Reshaping a nanobody against an effector binding domain

The target is an effector binding domain-containing protein from Poseidonibacter lekithochrous, and the sequence used here may be just one domain of it. The binder is a 123-residue nanobody, numbered sequentially along its chain rather than by an antibody scheme.

Target: MIKILIFLILYTYSNALEFNFKQTALDEFEIKGFSKAIVYKTKEDRDNQIAKLWEKLFSSNNFSVKKSKDKKLYVVYTNYKKNSFDCFIGIKSDLKIKNFESKLIKDSKYQRGILKYEQNLNMSDIWDEIQKEKVNRNFKTDIEEYRLFDLSKSKYDVTIYLSSK

Starting nanobody: QVQLVESGGGLVQAGGSLRLSCAASGRTFLISIYGWFRQAPGKERESVAAINIIFEGTHYADSVKGRFTISRDNSKNTVYLQMNSLKPEDTAVYYCAAILWLPYLRDENPDYWGQGTQVTVSS

Here is the predicted structure of the unmutated complex.
């Protein structure tokens, strides 16, 4: 019992979140997609609104990852308030895409961390763990970047950028 | 919230061809991956082919490379498995599966499966 429990804990921790945040800079870039000013009372309400924004992106007839500069998906969080923030979901692109919103992300310094996203990991739980990190943040712009790296096992990494001074 | 229905199975002679279809309904816009799996009697279910809708790529098991092709129609609701140069060892129940893009929803089942369709390859 104890030996099996310790093994499961170690296995879980070997796959647990390890961010290793390091300072970096990003040049200015433009993302194309859809946004929502998310106002919420619960984590579930917040998360459902984010999920609907993903659904809106994927259901658009004009969406294609081939229109992206890097074949990655982006979520950008700005305008943080007590129980609200602005959320933009889209792709990096210089193209004008019909019916897509455009947002310019100005050059800035970030704390950058990489996480191997596995099926069934929940980004809400990931953000709860990020809030425990002792990193230099200014809370102006936070970014999730999704890159597929193993198609055969549906594995992607998630790079987190936390804007910093 | 997703239903998958396979069709197109049947009996075929070795060297022949068959095309399986998987029709998806429900919340299909969140499907990130369609997969074809197969299970022969007395064997474990194995991955055959997969197509990633969001990142646009395909994967095949070594045993079917060059013979099988996974594809999707323009409606995004139907996925096909074209099976050419069939061999008796391809005999199995073939299952369609879908994985949803759910990075923020913990309570939803990310994996959905069809009922399966029998493929029998005779000598």
């Amino acid at each position: 019992m104890i030996k099996i429990l310790i093994f499961l804990i170690l296995y879980t921790y070997s796959n647990a979140l390890e961010f290793n945040f390091k300072q970096t800079a990003l040049d200015e870039f433009e993302i194309k997609g859809f946004s929502k000013a998310i106002v919420y009372k619960t984590k579930e309400d917040r998360d459902n609104q984010i999920a609907k924004l993903w659904e809106k992106l994927f259901s658009s007839n004009n969406f294609s990852v081939k229109k992206s500069k890097d074949k990655k998906l982006y979520v950008v969080y700005t305008n943080y308030k007590k129980n609200s923030f602005d959320c933009f979901i889209g792709i990096k692109s210089d193209l004008k895409i019909k019916n897509f919103e455009s947002k310019l992300i100005k050059d800035s310094k970030y704390q950058r961390g990489i996480l191997k996203y596995e099926q069934n990991l929940n980004m809400s739980d990931i953000w709860d763990e990020i809030q425990k990190e002792k990193v230099n943040r200014n809370f102006k712009t936070d970014i999730e970047e999704y890159r597929l790296f193993d198609l055969s096992k549906s594995k992607y990494d998630v790079t987190i950028y936390l804007s910093s001074k | 919230q997703v239903q998958l229905v396979e069709s197109g199975g049947g009996l075929v002679q070795a060297g022949g061809s068959l095309r399986l279809s998987c029709a998806a309904s429900g919340r299909t816009f969140l499907i990130s991956i369609y997969g074809w799996f197969r299970q022969a009697p007395g064997k474990e279910r194995e991955s055959v082919a997969a197509i990633n809708i969001i990142f646009e790529g395909t994967h095949y098991a070594d045993s079917v490379k060059g013979r099988f092709t996974i594809s999707r129609d323009n409606s995004k609701n139907t996925v096909y498995l074209q099976m050419n140069s069939l061999k008796p060892e391809d005999t199995a129940v073939y299952y369609c599966a879908a994985i949803l893009w759910l990075p923020y929803l913990r309570d939803e089942n990310p994996d959905y499966w069809g009922q399966g369709t029998q493929v029998t390859v005779s000598s």

The site combines a target helix carrying W54, E55 and F58, strands carrying L73, Y146, L148 and Y156, and the surrounding loops. At the start, the nanobody's CDR1 lies along the helix, CDR2 covers hydrophobic strand residues, and CDR3 reaches from the aromatic cluster toward target M123 and W127. All structures and binding effects here are predictions from assessing modelled interfaces, not measurements.

Each design makes two swaps in the parent, the best nanobody so far, and is compared with it. A shared outcome cannot be assigned to either swap alone.

The first design, W101→Y/R106→E in CDR3, is predicted to be strongly deleterious. In the parent, W101 nestles among target W54, F58, L73, Y146 and Y156, while R106 forms a salt bridge with target D125. Tyrosine offers less ring surface, and glutamate would face a like charge. The variant cannot be placed reliably, so these explanations are inferences from the parent, which stays.

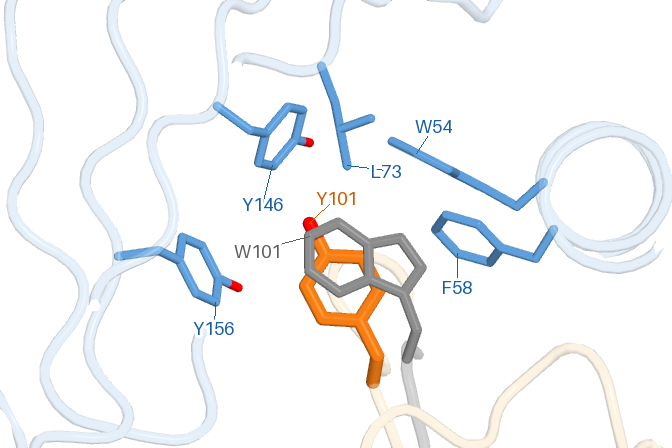
W101→Y beside target W54, F58, L73, Y146 and Y156, with the old side chain gray, the new one orange and target residues blue. Here and below, any dashes link polar atoms that lie close in one sampled model; the text goes by what most predictions agree on, which may be fewer bonds.

With G57→P/R106→Y, predicted binding is much weaker. G57 in CDR2 only grazes target L151, but proline could restrict the loop's backbone. Tyrosine, like glutamate before it, cannot reproduce the salt bridge from R106 to target D125. Again there is no dependable pose to inspect, and the parent is kept.

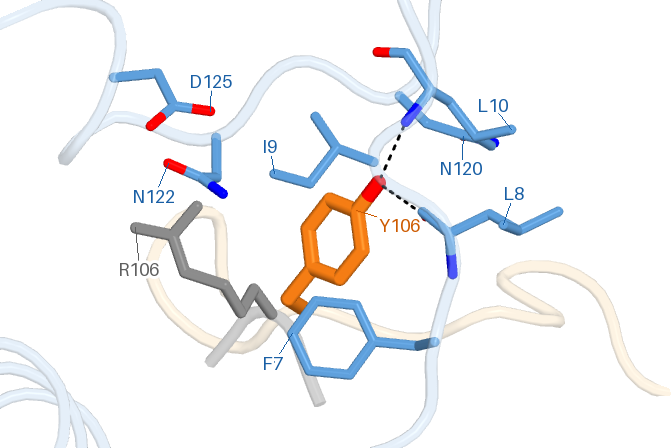
R106→Y with target N120, N122, D125 and residues F7 to L10.

F55→D/Y104→R is predicted to destabilize the complex. The parent's F55 rests on target L73, Y146, L148 and Y156, and its Y104 hydrogen-bonds to target Y77, W127 and E144 amid nonpolar contacts. Putting charges in these largely hydrophobic settings is probably costly, although the variant's placement is uncertain. Neither swap is kept.

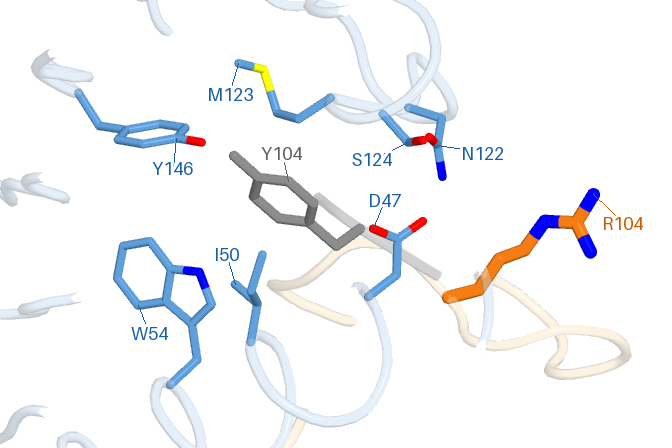
Y104→R, laid onto the parent's pose, near target D47, I50, W54, M123 and Y146.

The predicted effect of L30→Y/G57→I is negative. In CDR1, Y30 trades leucine's contact with target E55 for a hydrogen bond to the backbone of target A51, while I57 settles against target L151. Elsewhere, the nanobody's R27 loses its salt bridge to target E55, and its F55 leaves target Y146. The gains apparently fail to cover the losses, and the parent stands.

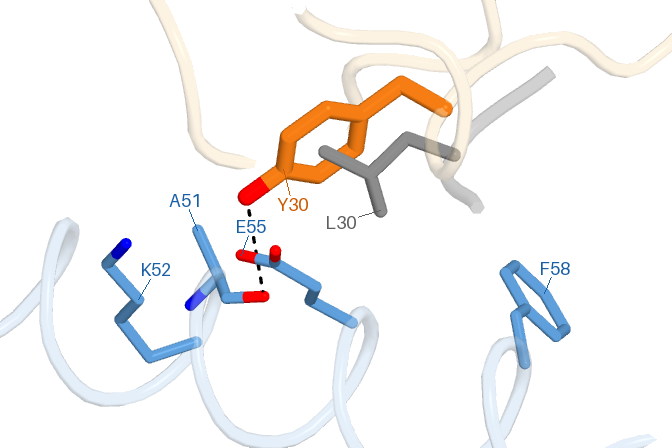
L30→Y beside target A51, K52, E55 and F58.

F29→A/G57→E is predicted to strengthen binding greatly. F29 leans on target S59, whereas the small A29 sits against target E55, and E57 reaches target L148. The nanobody's L30 also gains target W54, its I33 gains L151 and its N52 gains L148, though F55 and R106 each give up some contact. Removing the bulky ring may let CDR1 seat closer to the helix, and glutamate's methylenes can lie against leucine. This design becomes the parent.

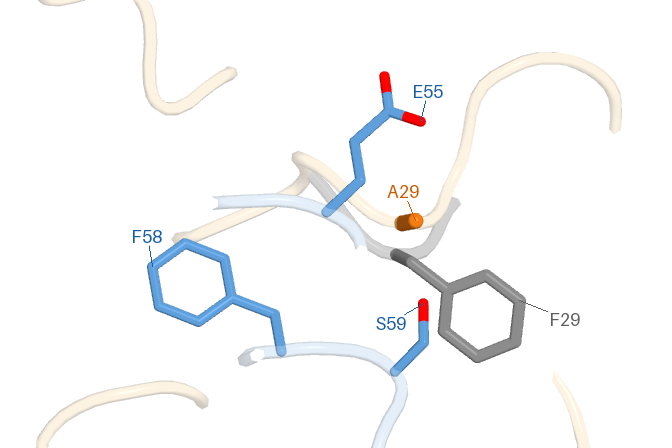
F29→A beside target E55, F58 and S59.

I99→K/L105→S, both in CDR3, is predicted to be beneficial. K99 rests against target S154, which isoleucine only brushed, while S105 gives up leucine's contact with target A51 and just skims S154. The pose shifts: the nanobody's Y104 leaves target D47 and I50 for I126, its R106 meets target Y117, and its P103 loses a backbone hydrogen bond to target M123. Polar side chains may suit this arrangement, but the mixed changes offer no simple explanation. Both swaps are carried forward.

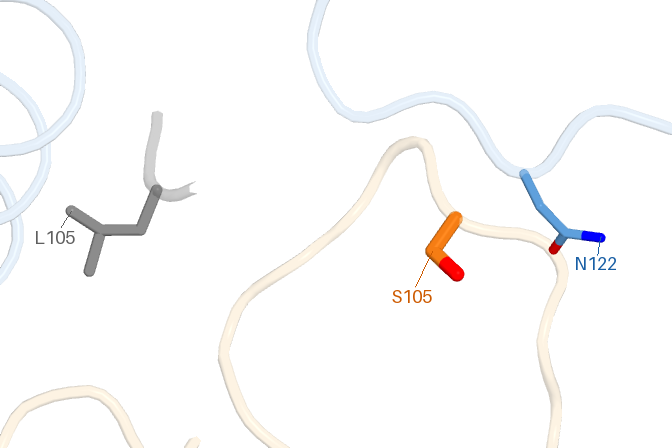
L105→S near target N122, with the old nanobody laid onto the new pose.

For W101→F/D107→L, predicted binding is weaker. F101 touches the same target residues as tryptophan, though its smaller ring may fill the space less well. L107 replaces an aspartate that has no steady target contact, and only grazes target N120. The loop also rearranges, with the nanobody's Y104 leaving target M123 and I126 and hydrogen-bonding to the A51 backbone. The parent is unchanged.

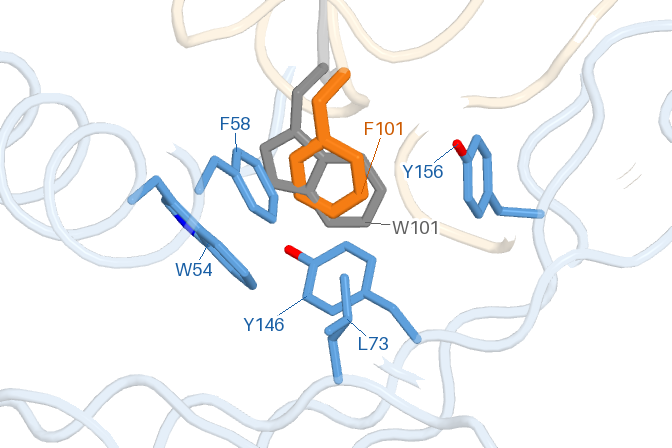
W101→F among target W54, F58, L73, Y146 and Y156.

Y34→F/N52→D is predicted to stabilize the complex. Position 34 makes no steady target contact with either ring. D52 in CDR2 keeps asparagine's contacts with target L148 and L151 and its hydrogen bond to target Y156, while the nanobody's F55 gains target R147. A carboxylate may accept that hydrogen bond more strongly, but the nearly unchanged contacts leave the cause open. This is the new parent.

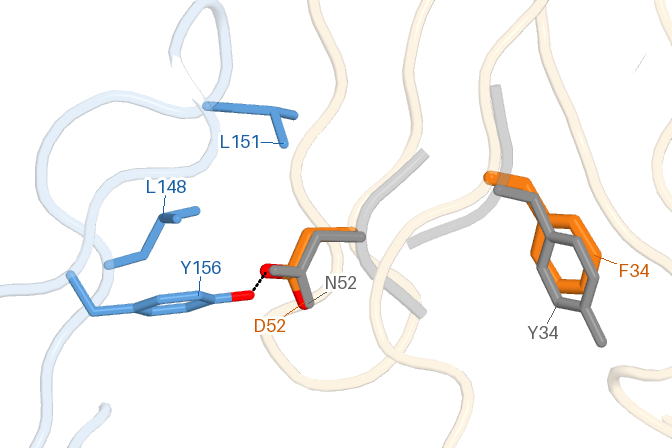
N52→D and Y34→F, shown with target L148, L151 and Y156.

The CDR3 pair P103→S/P110→Y is predicted to be neutral. Serine loses proline's contact with target Y146, while Y110 adds a hydrogen bond to target S154 from a previously disengaged position. The nanobody's L102 also picks up target W54. Gains and losses may roughly cancel, and the parent is retained.

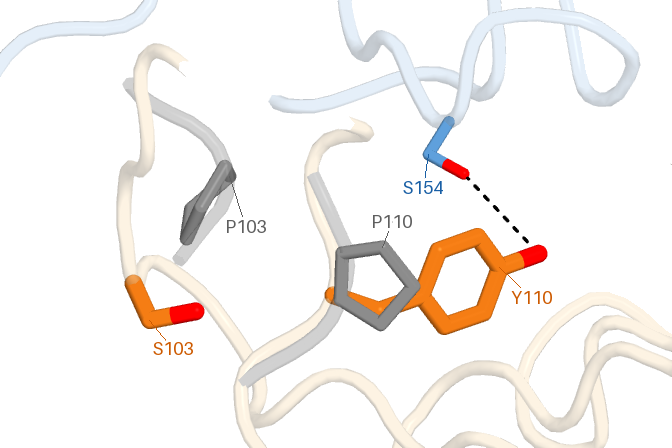
P103→S and P110→Y with target S154, the old nanobody laid onto the new pose.

K99→P/Y104→T has a large negative predicted effect. P99 loses lysine's contact with target S154 and could constrain the base of CDR3. Y104 by now only brushes target L121, and threonine makes no steady contact. The nanobody's E56 also leaves target V65, while its S32 gains a hydrogen bond to target Y156. These small changes hardly explain so large a drop, so loop shape may be involved. The swaps are dropped.

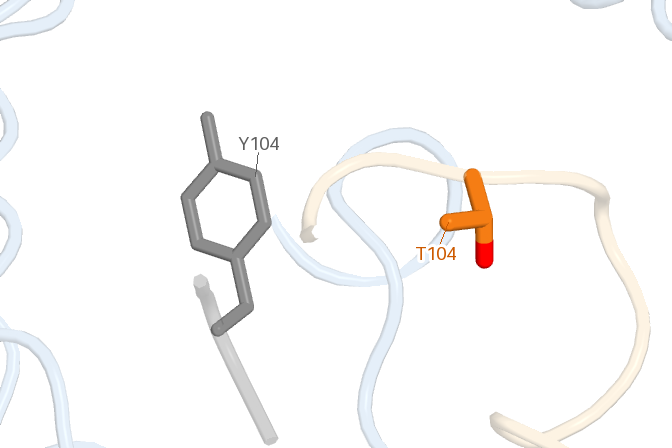
K99→P/Y104→T at position 104, with the old nanobody laid onto the new pose and no target residue close enough to draw.

I51→V/D107→I is predicted to weaken binding. Both isoleucine and valine at CDR2 position 51 just skim target L151, and I107 loses aspartate's faint contact with target N120. The pose shifts, returning the nanobody's Y104 to target D47 and I50 and restoring the backbone hydrogen bond between P103 and target M123, while A29 leaves target E55. Recovering those earlier CDR3 contacts is evidently not enough, and the parent stays.

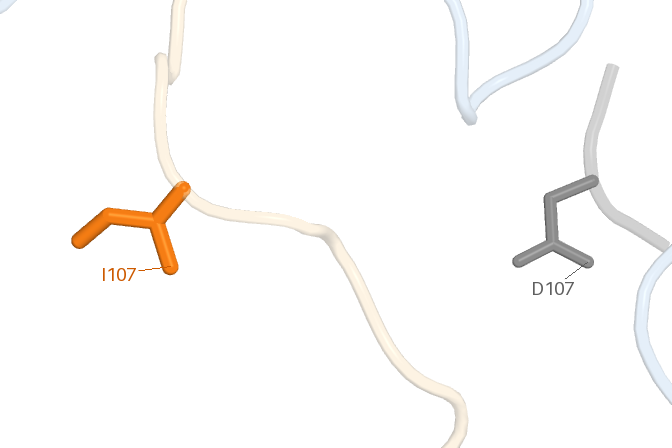
D107→I, with the old nanobody laid onto the new pose and no target residue close enough to draw.

R27→N/I54→W is predicted to destabilize the complex severely. Asparagine cannot make the salt bridge from R27 to target E55. The parent's I54 fits against target F58 and F63, where tryptophan may be too bulky. With no trustworthy pose for the variant, neither idea can be checked, and the design is set aside.

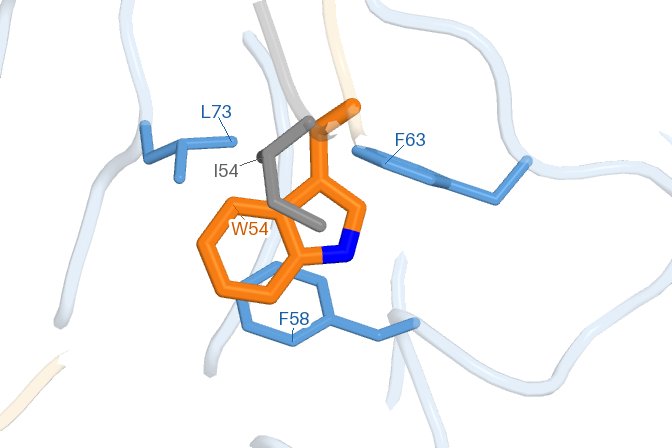
I54→W, laid onto the parent's pose, beside target F58, F63 and L73.

Predicted binding is weaker with L30→H/D107→E. L30 lies across target W54, E55 and F58, whereas histidine touches A51 and hydrogen-bonds to E55, abandoning both aromatic rings. E107 adds a hydrogen bond to target N120 involving the backbone. As with tyrosine at position 30, a new polar contact seems a poor substitute for leucine's fit against the helix. The parent remains.

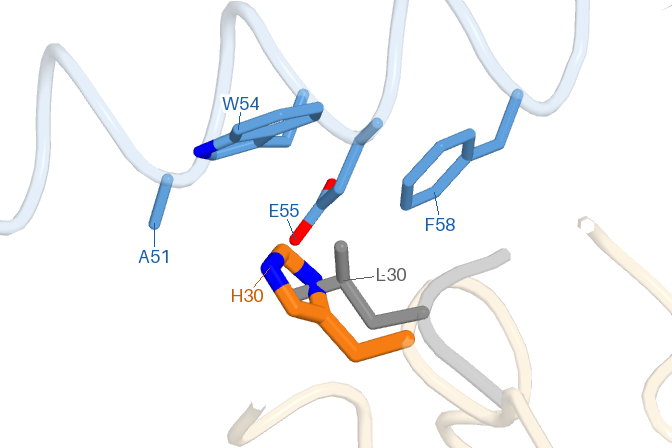
L30→H beside target A51, W54, E55 and F58.

S32→Y/Y104→H is predicted to be highly deleterious. In CDR1, serine grazes target Y156, and the much larger tyrosine merely skims it and S154. H104 finds target M123, but CDR2 loosens: the nanobody's F55 leaves target R147, and its E56 loses both target V65 and a hydrogen bond to target S64. Added bulk at position 32 may disturb the neighboring loop. Neither swap survives.

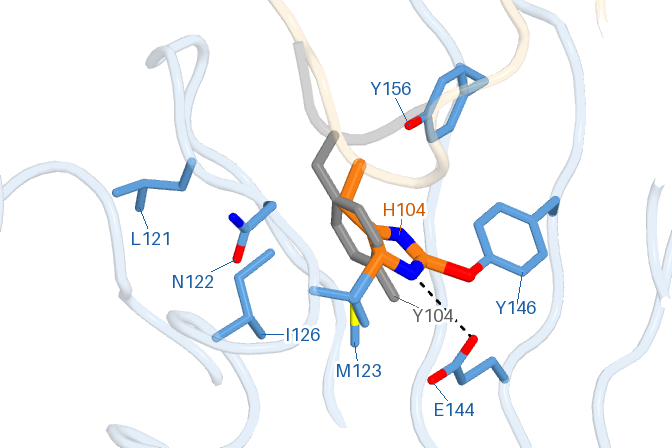
Y104→H near target L121, M123, I126, E144, Y146 and Y156.

W101→M/E108→D is predicted to weaken binding sharply. Methionine still touches target W54 and F58 but no longer reaches L73, Y146 or Y156. D108 forms a salt bridge with target K155 where glutamate had no steady contact, and the nanobody's E56 slips off target V65. A peripheral ion pair probably cannot replace a broad ring spanning the aromatic cluster, and the parent is kept.

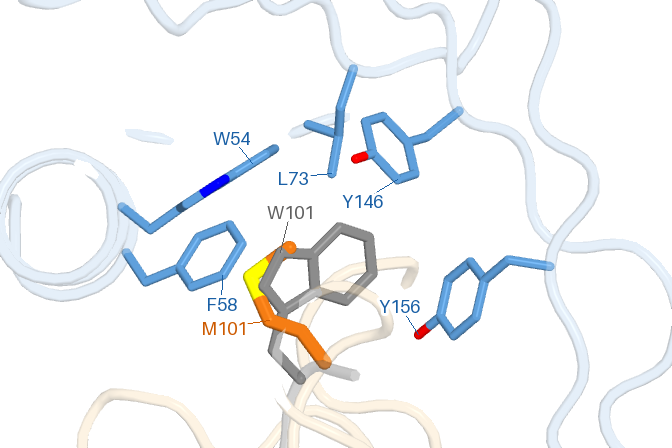
W101→M among target W54, F58, L73, Y146 and Y156.

For S32→R/F55→T, the predicted effect is strongly negative. F55 covers target V65, L73, R147, L148 and Y156, of which threonine retains only L148. R32 makes just glancing contacts with target L148, F149 and Y156, and the nanobody's D52 loses L148 and its hydrogen bond to Y156. New contacts from CDR3 apparently do not make up for the uncovered hydrophobic patch. The parent holds.

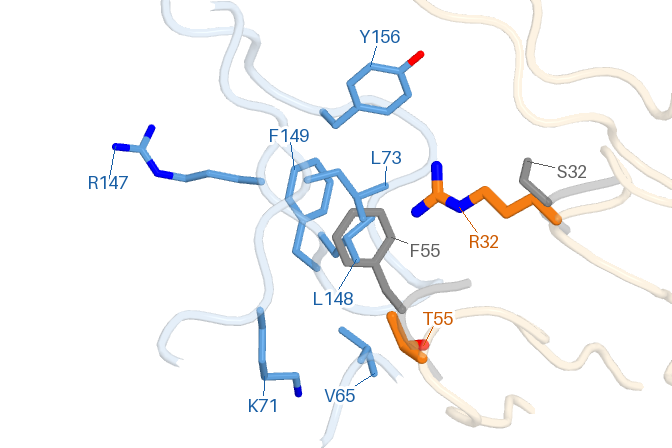
F55→T and S32→R with target V65, L73, R147, L148, F149 and Y156.

R27→K/S32→W is predicted to be deleterious. Lysine keeps the positive charge but not the salt bridge to target E55, perhaps because it lacks arginine's reach. W32 does lie against target S154 and Y156, yet the nanobody's D52 again loses target L148 and the Y156 hydrogen bond, and its I54 leaves target F63. As with the other large residues at position 32, CDR2 contacts suffer, and the swaps are discarded.

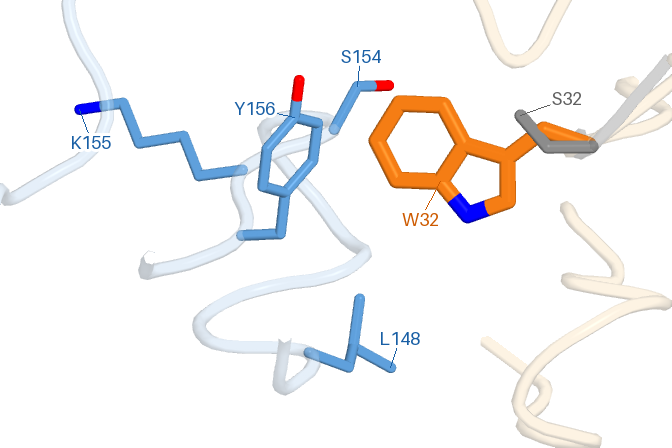
S32→W beside target L148, S154, K155 and Y156.

With D52→F/K99→T, predicted binding is far weaker. F52 touches target L148, L151 and S154 but cannot hydrogen-bond to Y156 as aspartate does, and T99 loses target S154. The nanobody's I33 and A50 both come away from target L151, although its E57 gains that residue. The ring may be crowding out its neighbors. The parent stays in place.

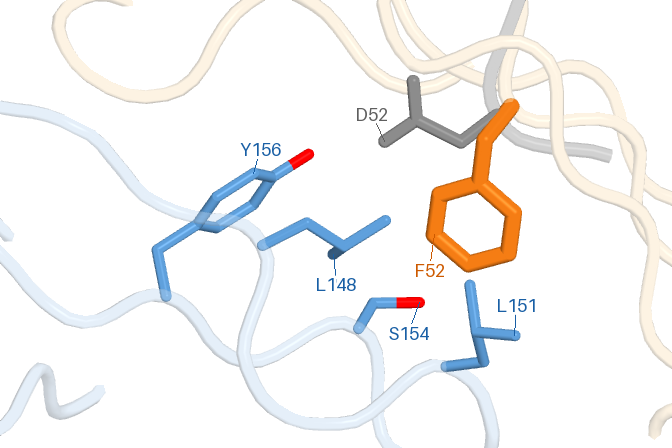
D52→F beside target L148, L151, S154 and Y156.

The best design overall is the eighth, which carries F29→A/Y34→F/N52→D/G57→E/I99→K/L105→S. Its modelled interface is confident, and its predicted binding is much stronger than that of the starting nanobody.

Final nanobody: QVQLVESGGGLVQAGGSLRLSCAASGRTALISIFGWFRQAPGKERESVAAIDIIFEETHYADSVKGRFTISRDNSKNTVYLQMNSLKPEDTAVYYCAAKLWLPYSRDENPDYWGQGTQVTVSS

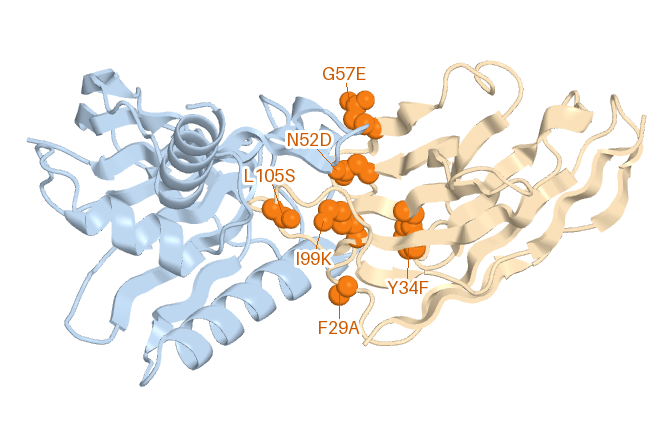
The final complex, with the target pale blue, the nanobody pale orange and side chains that differ from the start as orange spheres.

The predictions favor a binder that covers this target's hydrophobic center, with the caution that every swap was tested alongside another. Tryptophan at nanobody position 101 spans target W54, F58, L73, Y146 and Y156, and phenylalanine at 55 covers the adjoining patch around L73 and L148. Medium aliphatic side chains, nanobody L30, I33 and I54, fit against the target's helix, L151 and F63 respectively.

Around that center, the favored polar contacts run from nanobody R27 to target E55, from D52 to target Y156, and from E56 to target S64 and K66. The favored pairs also place alanine at nanobody position 29 with glutamate at 57, lysine at 99 with serine at 105, and phenylalanine at 34 with aspartate at 52.

The predictions argue against shrinking nanobody W101 or F55, adding bulk at 32, 52 or 54, and exchanging L30 for a polar ring. Designs that replace R27, K99, Y104 or D107 also fare worse, even though the last two hardly touch the target in the final model. Above all, the modelled site favors an intact hydrophobic fit over an extra hydrogen bond or salt bridge at its edge.